Scientist: The surface in question belongs to a phosphoesterase from unclassified archaea: mostly its C-terminal strand, with neighboring strands and part of a helix. A nanobody covers it.

The target sequence is MLLGIIADTHDNLGAIDAALEIFRDQGVELVIHAGDLISPFAAAKFSDYQGRFKAVFGNNDGERRGLSKVVQGFEGEINDFVEFEVGGRKIAVYHGTLAGVERSLVESGRYSVVVCGHSHTPEVKYVGETQLINPGEACGYLTGKKTLVLLDTLRMVAETLEF

The starting nanobody is QVQLVESGGGSVQAGGSLRLSCAASGSTISDYYMAWFRQAPGKGREGVAVIGISTTYADAVKGRFTISQDNAKNTLYLQMNSLKPEDTAMYYCAANSLYAPGVIINRPESYAYWGQGTQVTVSS

A model of the two together, with the target as the first chain:
Amino acid sequence: MLLGIIADTHDNLGAIDAALEIFRDQGVELVIHAGDLISPFAAAKFSDYQGRFKAVFGNNDGERRGLSKVVQGFEGEINDFVEFEVGGRKIAVYHGTLAGVERSLVESGRYSVVVCGHSHTPEVKYVGETQLINPGEACGYLTGKKTLVLLDTLRMVAETLEF
Amino acid sequence: QVQLVESGGGSVQAGGSLRLSCAASGSTISDYYMAWFRQAPGKGREGVAVIGISTTYADAVKGRFTISQDNAKNTLYLQMNSLKPEDTAMYYCAANSLYAPGVIINRPESYAYWGQGTQVTVSS
Repeated sequence: MLLGIIADTHDNLGAIDAALEIFRDQGVELVIHAGDLISPFAAAKFSDYQGRFKAVFGNNDGERRGLSKVVQGFEGEINDFVEFEVGGRKIAVYHGTLAGVERSLVESGRYSVVVCGHSHTPEVKYVGETQLINPGEACGYLTGKKTLVLLDTLRMVAETLEF
Repeated sequence: QVQLVESGGGSVQAGGSLRLSCAASGSTISDYYMAWFRQAPGKGREGVAVIGISTTYADAVKGRFTISQDNAKNTLYLQMNSLKPEDTAMYYCAANSLYAPGVIINRPESYAYWGQGTQVTVSS
């Protein structure tokens, strides 16, 4: 399965539109948003991924009820922590606000993939057999670079794109 | 270690076509991000096309160029159609492992292995 991974969009609606065009062009089947959307307007952009959207709240996601209503309205999932399976691969999603929690998830050995955001810096690495994926920021506001990740769960290969 | 050798460059009039080849040895290209970059005189290397999990193109070449690979021949190709004078450059084949983490695939700094290049010249 091909997953599209994005984080730290920070209400840059144009960046969200650009990322979604890439995801559609590449045949992404499920989208993960690792937090800091921020508004329900940003979340609504993902509605074409009805039933195929997994998200977590980041430290800047204050409109929690609005975000939940919008995401649930297109059958997506949003919570402080999300875990699910794709093709026998167990995936955890956590924004990364608390470094100790992120480290514990990664070091637990329970997951094939841990997806995080928060740092705005793209990173893909292994800790044991767990792949840690941070897609970086989609917004480009802190680093000047907009990035996303494509993950092939069959091959367990993660590909970072600057857009 | 993978070694890359480009071929198929040459001179062509605007509107013409060329097909570049990149023969790989030492490793199987199916384990790599494979890319074409180009460099015009006095400019930096710029991404042209990348094949990995996905296939991406620079905006300037979308619809005109097609990247492909033949894993049985261990060869990467770039089909270049509707060539323009602006396409004149040294074209490089580049590779990095699919399993090397932290690679931003459309950046030249992300590639460990490079060919020597093949010149493409498009006259008006």

How do they meet?

Colleague: All structures and binding effects here come from computation, not measurement. Numbering is sequential along each chain, with no antibody scheme. The binder's CDR3 pairs its backbone with target T160, while CDR2 lies between target Q26 and E159. Each mutant is built on, and compared with, the best binder so far, our reference.

Scientist: Is T to N at position 56, in CDR2, an improvement for binding?

Colleague: Yes, a predicted improvement, so it becomes the reference. Both side chains rest against target L161, and binder G102 actually loses its backbone hydrogen bond with target V124. The contacts don't explain the gain.

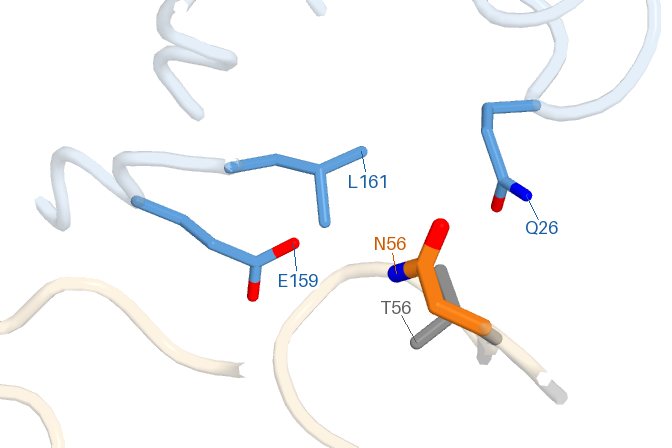
T to N at position 56 near target Q26, E159 and L161, with the old side chain gray, the new one orange and target residues blue. Each close-up shows one of several predicted models, with close polar atoms joined by dashes; the text follows the consensus of the predictions, so the two can differ.

Scientist: Is P to G at position 101, in CDR3, an upgrade or a downgrade?

Colleague: A predicted downgrade. Either residue only grazes target V124, and the loop gains backbone hydrogen bonds to target V124 and T160. Perhaps glycine's flexibility costs more than those bonds repay.

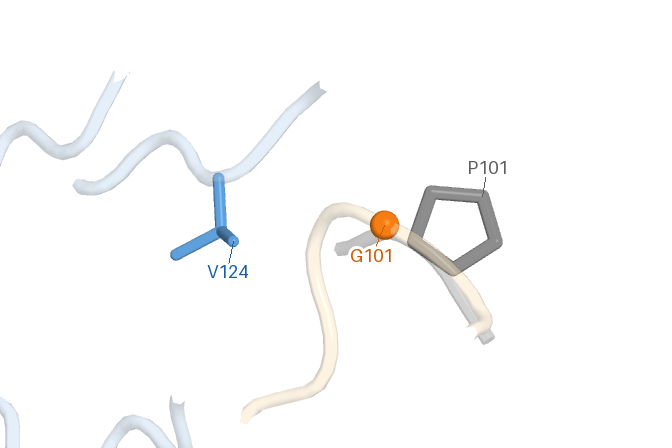
P to G at position 101, with target V124.

Scientist: What happens to the interaction with Y to P at position 33, T to I at 55, A to S at 100 and P to G at 101?

Colleague: It loosens in the model. In CDR1, Y33 lies against target E159 and hydrogen-bonds to the backbone of target A158; proline loses that bond and hardly reaches E159. Binder I55 keeps the backbone bond to target Q26, and S100 only brushes target V124. The loss at 33 may matter, but G101 is already unfavorable alone.

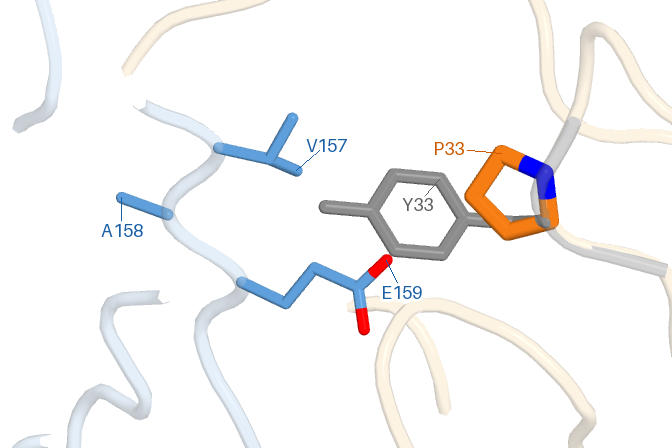
Y to P at position 33, with target V157, A158 and E159.

Scientist: Which way does binding move with Y to W at position 99, I to W at 104 and N to T at 106?

Colleague: Sharply downward, by prediction, with no reliable placement of the binder. In the reference, Y99 covers target V157, I104 meets target T160 and E162, and N106 bonds to the backbone of target E162. The tryptophans may crowd the strand, but no single mutation can be blamed.

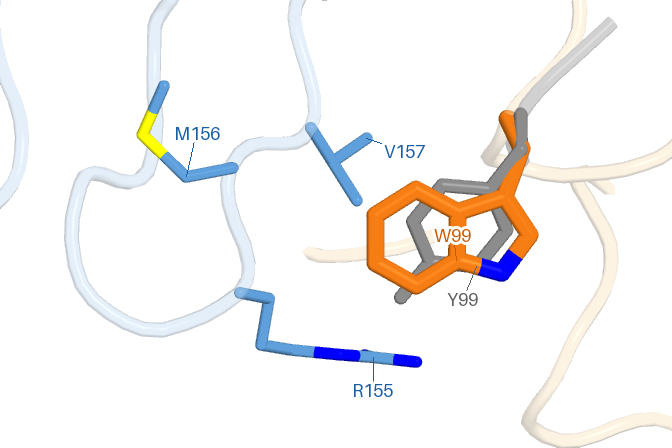
Y to W at position 99, overlaid on the reference's pose, with target R155, M156 and V157.

Scientist: Is the effect of Y to F at position 33 on affinity positive, negative or null?

Colleague: Essentially null, as computed, so the reference stays. Removing the hydroxyl removes the bond to target A158, while the ring still lies against target E159. That hydrogen bond appears dispensable.

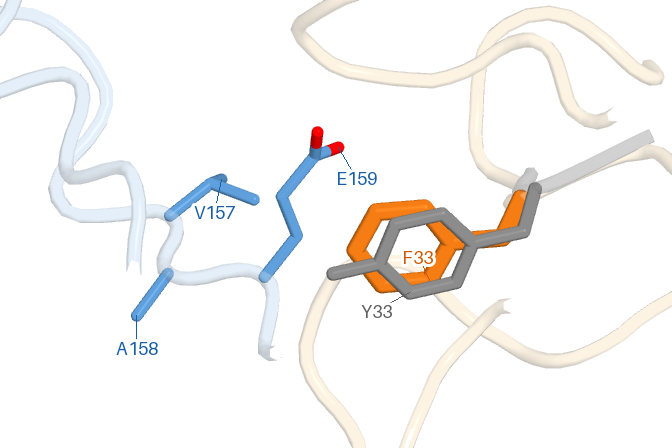
Y to F at position 33, with target V157, A158 and E159.

Scientist: Does combining Y to R at position 33, S to D at 97 and P to G at 101 improve on the reference?

Colleague: Yes, binding is predicted to improve, and all three carry forward. R33 trades the bond to target A158 for a salt bridge with target E159, a natural partner for its positive charge. Binder D97 has no steady contact, and G101 still just skims target V124. Elsewhere, binder S54 switches its hydrogen bond from target E159 to Q26, N56 also bonds to Q26, and binder K62 pairs with target D25. The new charge pairs plausibly help, though none is tested alone.

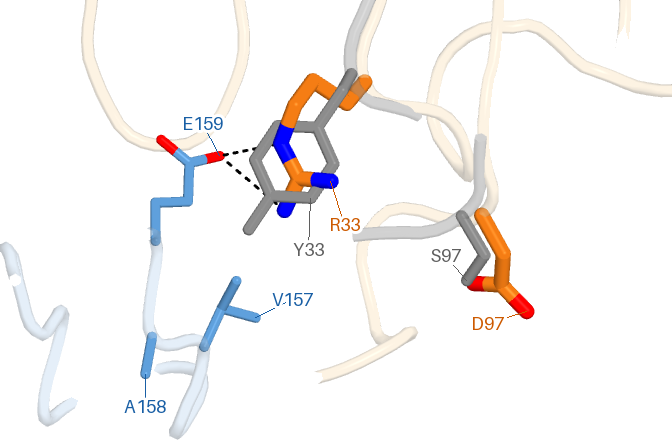
Y to R at position 33 and S to D at 97, with target V157, A158 and E159.

Scientist: Upgrade or downgrade: Y to N at position 99, I to S at 104 and I to V at 105?

Colleague: The model calls it a downgrade. N99 largely lets go of target V157. S104 swaps nonpolar contact for a hydrogen bond to the backbone of target E162, and V105 keeps its backbone pairing with target T160 but no longer reaches target L161. The smaller side chains probably bury too little of the strand.

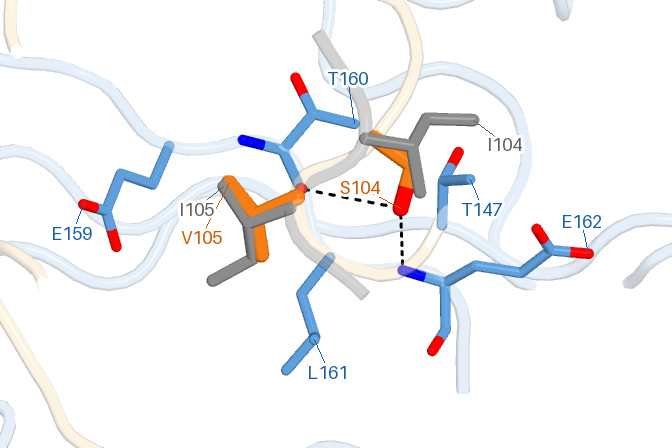
I to V at position 105 and I to S at 104, with target T147, E159, T160, L161 and E162.

Scientist: What does G to F at position 52 do to the interaction?

Colleague: It loosens it greatly, according to the prediction. Glycine makes only glancing contact here. The new ring presses against target V157 and E159, but binder R33 loses its salt bridge and N56 its bond to target Q26. The ring seems to displace more useful contacts than it adds.

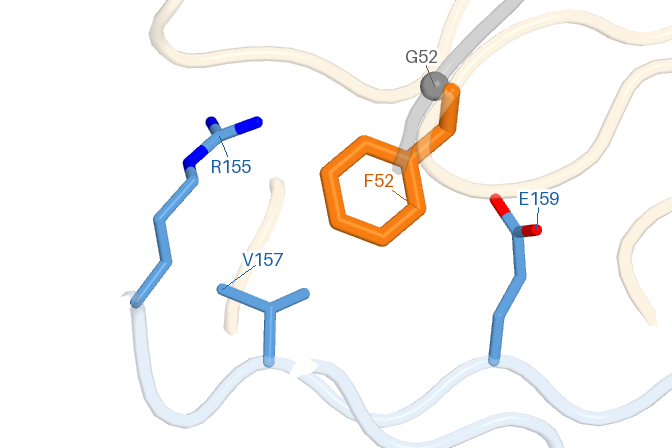
G to F at position 52, with target R155, V157 and E159.

Scientist: In which direction does binding go with N to L at position 56, L to W at 98, G to W at 101 and I to T at 105?

Colleague: Steeply downward in the model, which finds no dependable arrangement. Leucine cannot make N56's side-chain bond to target Q26, tryptophan is bulkier than the L98 resting on target V157, and threonine offers target L161 less nonpolar surface. Any of these could contribute, as could the added bulk at 101.

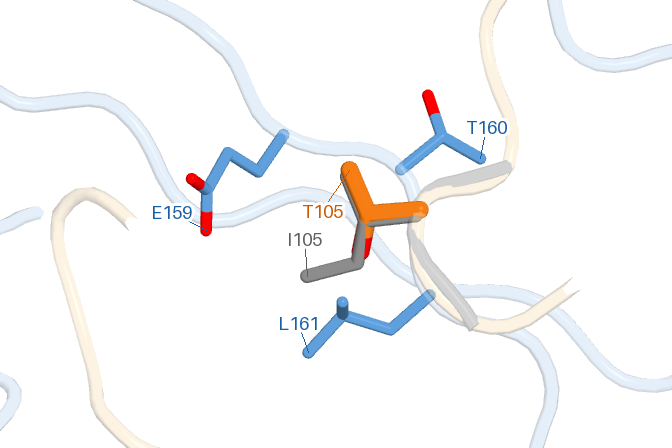
I to T at position 105, with target E159, T160 and L161.

Scientist: Positive, negative or null for affinity: I to L at position 53, N to Q at 56, Y to H at 99 and N to P at 106?

Colleague: Negative, as predicted by the model. L53 keeps its backbone bond to target E159 but loses isoleucine's reach to target L150 and L151, suggesting that branching matters. Q56 and P106 give up the hydrogen bonds to target Q26 and E162, respectively, while H99 still meets target V157. The losses may add up.

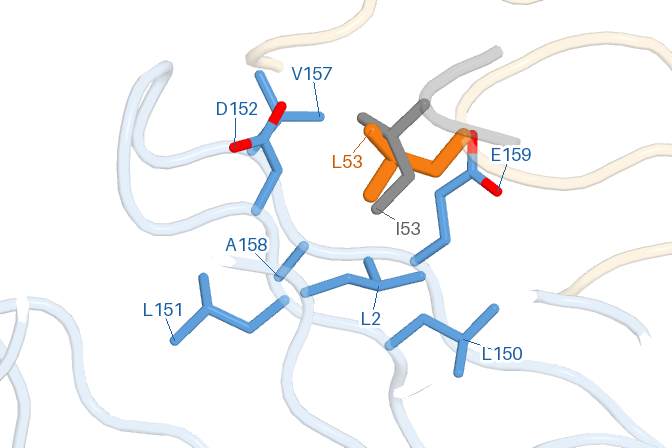
I to L at position 53, with target L2, L150, L151, D152, V157, A158 and E159.

Scientist: Is the mutant with G to Q at position 52, L to M at 98, Y to R at 99 and I to Y at 105 an improvement?

Colleague: No, it's a large predicted step backward, without a trustworthy docked structure. It changes both CDR3 residues covering target V157 and enlarges the one beside target L161. Q52 may also crowd the interface as F52 seems to, though that remains a guess.

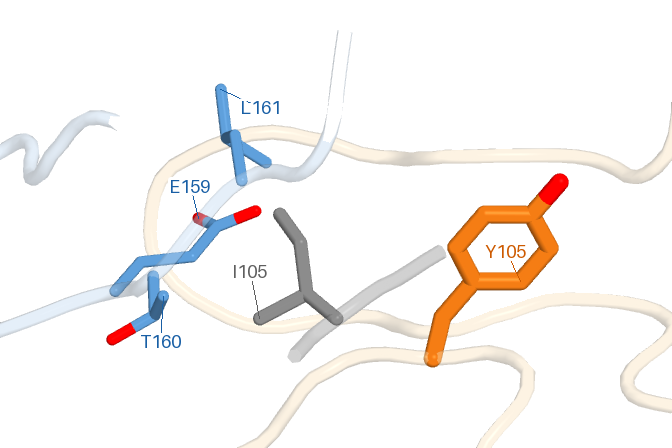
I to Y at position 105, with target E159, T160 and L161.

Scientist: Do I to T at position 53, N to S at 56, V to R at 103 and I to F at 105 make an upgrade or a downgrade?

Colleague: A severe computed downgrade, and the binder's position is again uncertain. In the reference, I53 meets target L150, L151 and V157, and I105 meets target E159 and L161. Making one polar and the other bulkier could spoil that fit, but the effects of S56 and R103 can't be separated out.

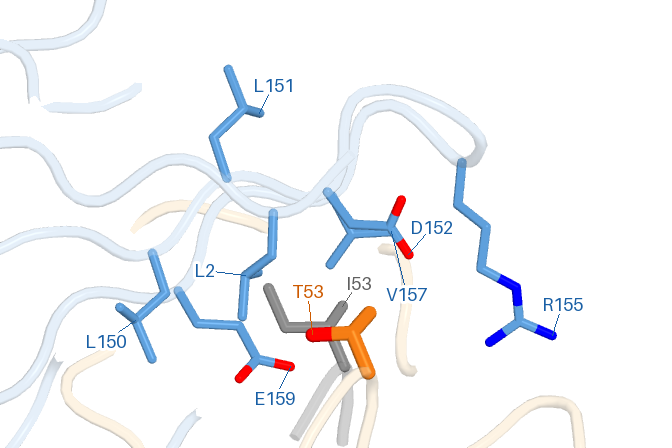
I to T at position 53, with target L2, L150, L151, D152, R155, V157 and E159.

Scientist: How does the interaction respond to N to S at position 56, Y to R at 99 and G to F at 102?

Colleague: It is predicted to loosen. S56 retains only faint contact with target Q26 and L161. R99 leaves target V157 and bonds to the backbone of target R155. F102 exchanges glycine's backbone bond with target V124 for side-chain contact with target P122, E123, V124 and T160. This mutant alone can't show which exchange costs most.

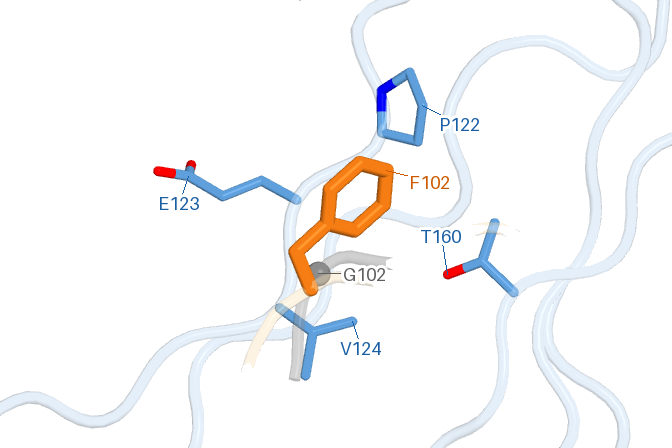
G to F at position 102, with target P122, E123, V124 and T160.

Scientist: Where does binding head with N to F at position 56, G to Y at 102, N to L at 106 and R to F at 107?

Colleague: Far downward, the model says. F56 adds contact with target L150, and Y102 spreads over target P122 to V124. However, the hydrogen bond from 56 to target Q26 disappears, as do the hydrogen bond from 106 and the salt bridge from 107 to target E162. Added nonpolar contact apparently can't replace those polar partners.

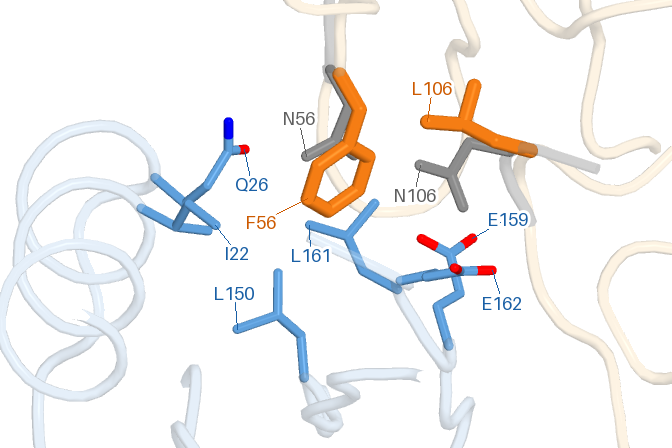
N to F at position 56 and N to L at 106, with target I22, Q26, L150, E159, L161 and E162.

Scientist: What is the effect on affinity of S to Y at position 54, N to Q at 56, Y to L at 99 and R to L at 107?

Colleague: Strongly negative, by computation. Y54 reaches target L2, but neither it nor Q56 bonds to target Q26. L99 scarcely meets target V157, and binder I53 and L98 lose nonpolar contacts too. L107 removes a like-charge encounter with target K145 but also the salt bridge to target E162. The damage looks widely spread.

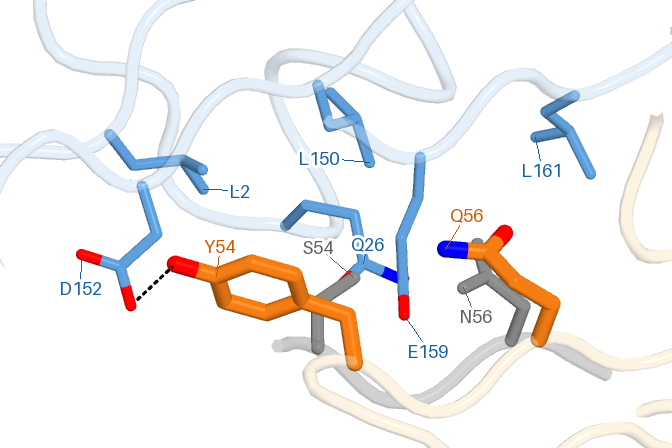
S to Y at position 54 and N to Q at 56, with target L2, Q26, L150, D152, E159 and L161.

Scientist: Is G to F at position 102, by itself, an improvement?

Colleague: Yes, a predicted improvement, and the new reference. The backbone bond with target V124 goes, but the ring covers target P122, E123, V124 and T160, and binder V103 gains backbone pairing with T160. It likely buries surface that glycine leaves open. That points to S56, R99 or both as the trouble in the earlier F102 mutant.

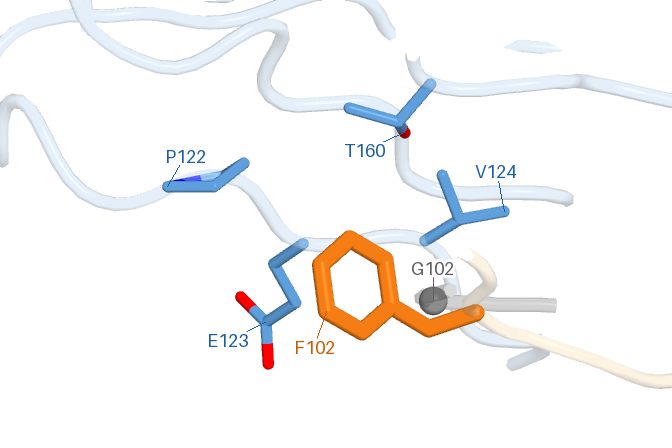
G to F at position 102, with target P122, E123, V124 and T160.

Scientist: Upgrade or downgrade: R to F at position 33, T to I at 55, N to Q at 96 and V to I at 103?

Colleague: A predicted upgrade, and all four are kept. F33 gives up the salt bridge but lies against target V157 as well as E159, while binder S54 shifts its hydrogen bond from target Q26 back to E159. I55 preserves the backbone bond to Q26, I103 adds a backbone hydrogen bond to target T160, and Q96 has no lasting contact. Binder Y99 also bonds to the backbone of target R155. The credit can't be divided, but a positive charge at 33 seems optional.

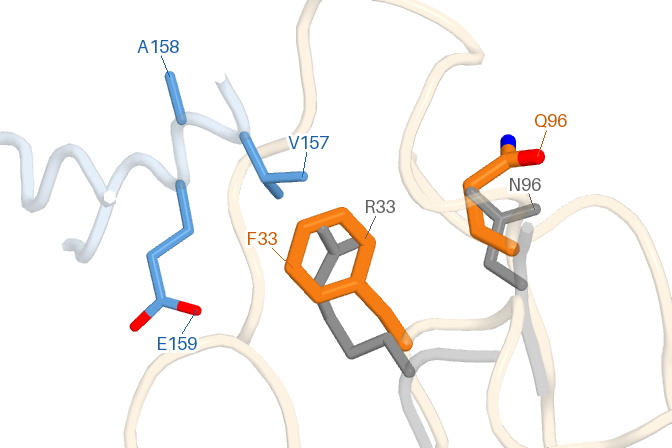
R to F at position 33 and N to Q at 96, with target V157, A158 and E159.

Scientist: Which design comes out best overall?

Colleague: That one, predicted to bind far better than the start, with a confidently modelled interface. It carries F33, I55, N56, Q96, D97, G101, F102 and I103.

Its sequence is QVQLVESGGGSVQAGGSLRLSCAASGSTISDYFMAWFRQAPGKGREGVAVIGISINYADAVKGRFTISQDNAKNTLYLQMNSLKPEDTAMYYCAAQDLYAGFIIINRPESYAYWGQGTQVTVSS

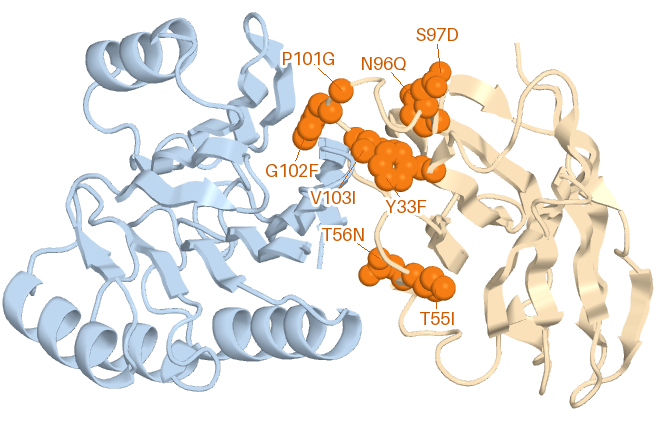
The whole final complex, target pale blue and binder pale orange, with side chains that differ from the start as orange spheres.

Scientist: So what does this target want from a binder?

Colleague: The predictions favor backbone pairing with target T160, through binder 103 and 105, surrounded by well-fitted nonpolar side chains. Binder I53 covers target L150 and V157, and I105 meets target L161. Binder F33, L98 and Y99 gather around target V157, and an aromatic ring at 102 covers target P122 to V124.

At the edges they favor polar residues: binder S54 near target Q26 and E159, N56 beside target L161, and N106 and R107 for target E162. They argue against bulk at 52, shrinking the side chains along the strand, and making those polar edges greasy. The preferences at 52, 56 and 102 rest on single mutations; most of the rest is inferred from combinations and is less certain.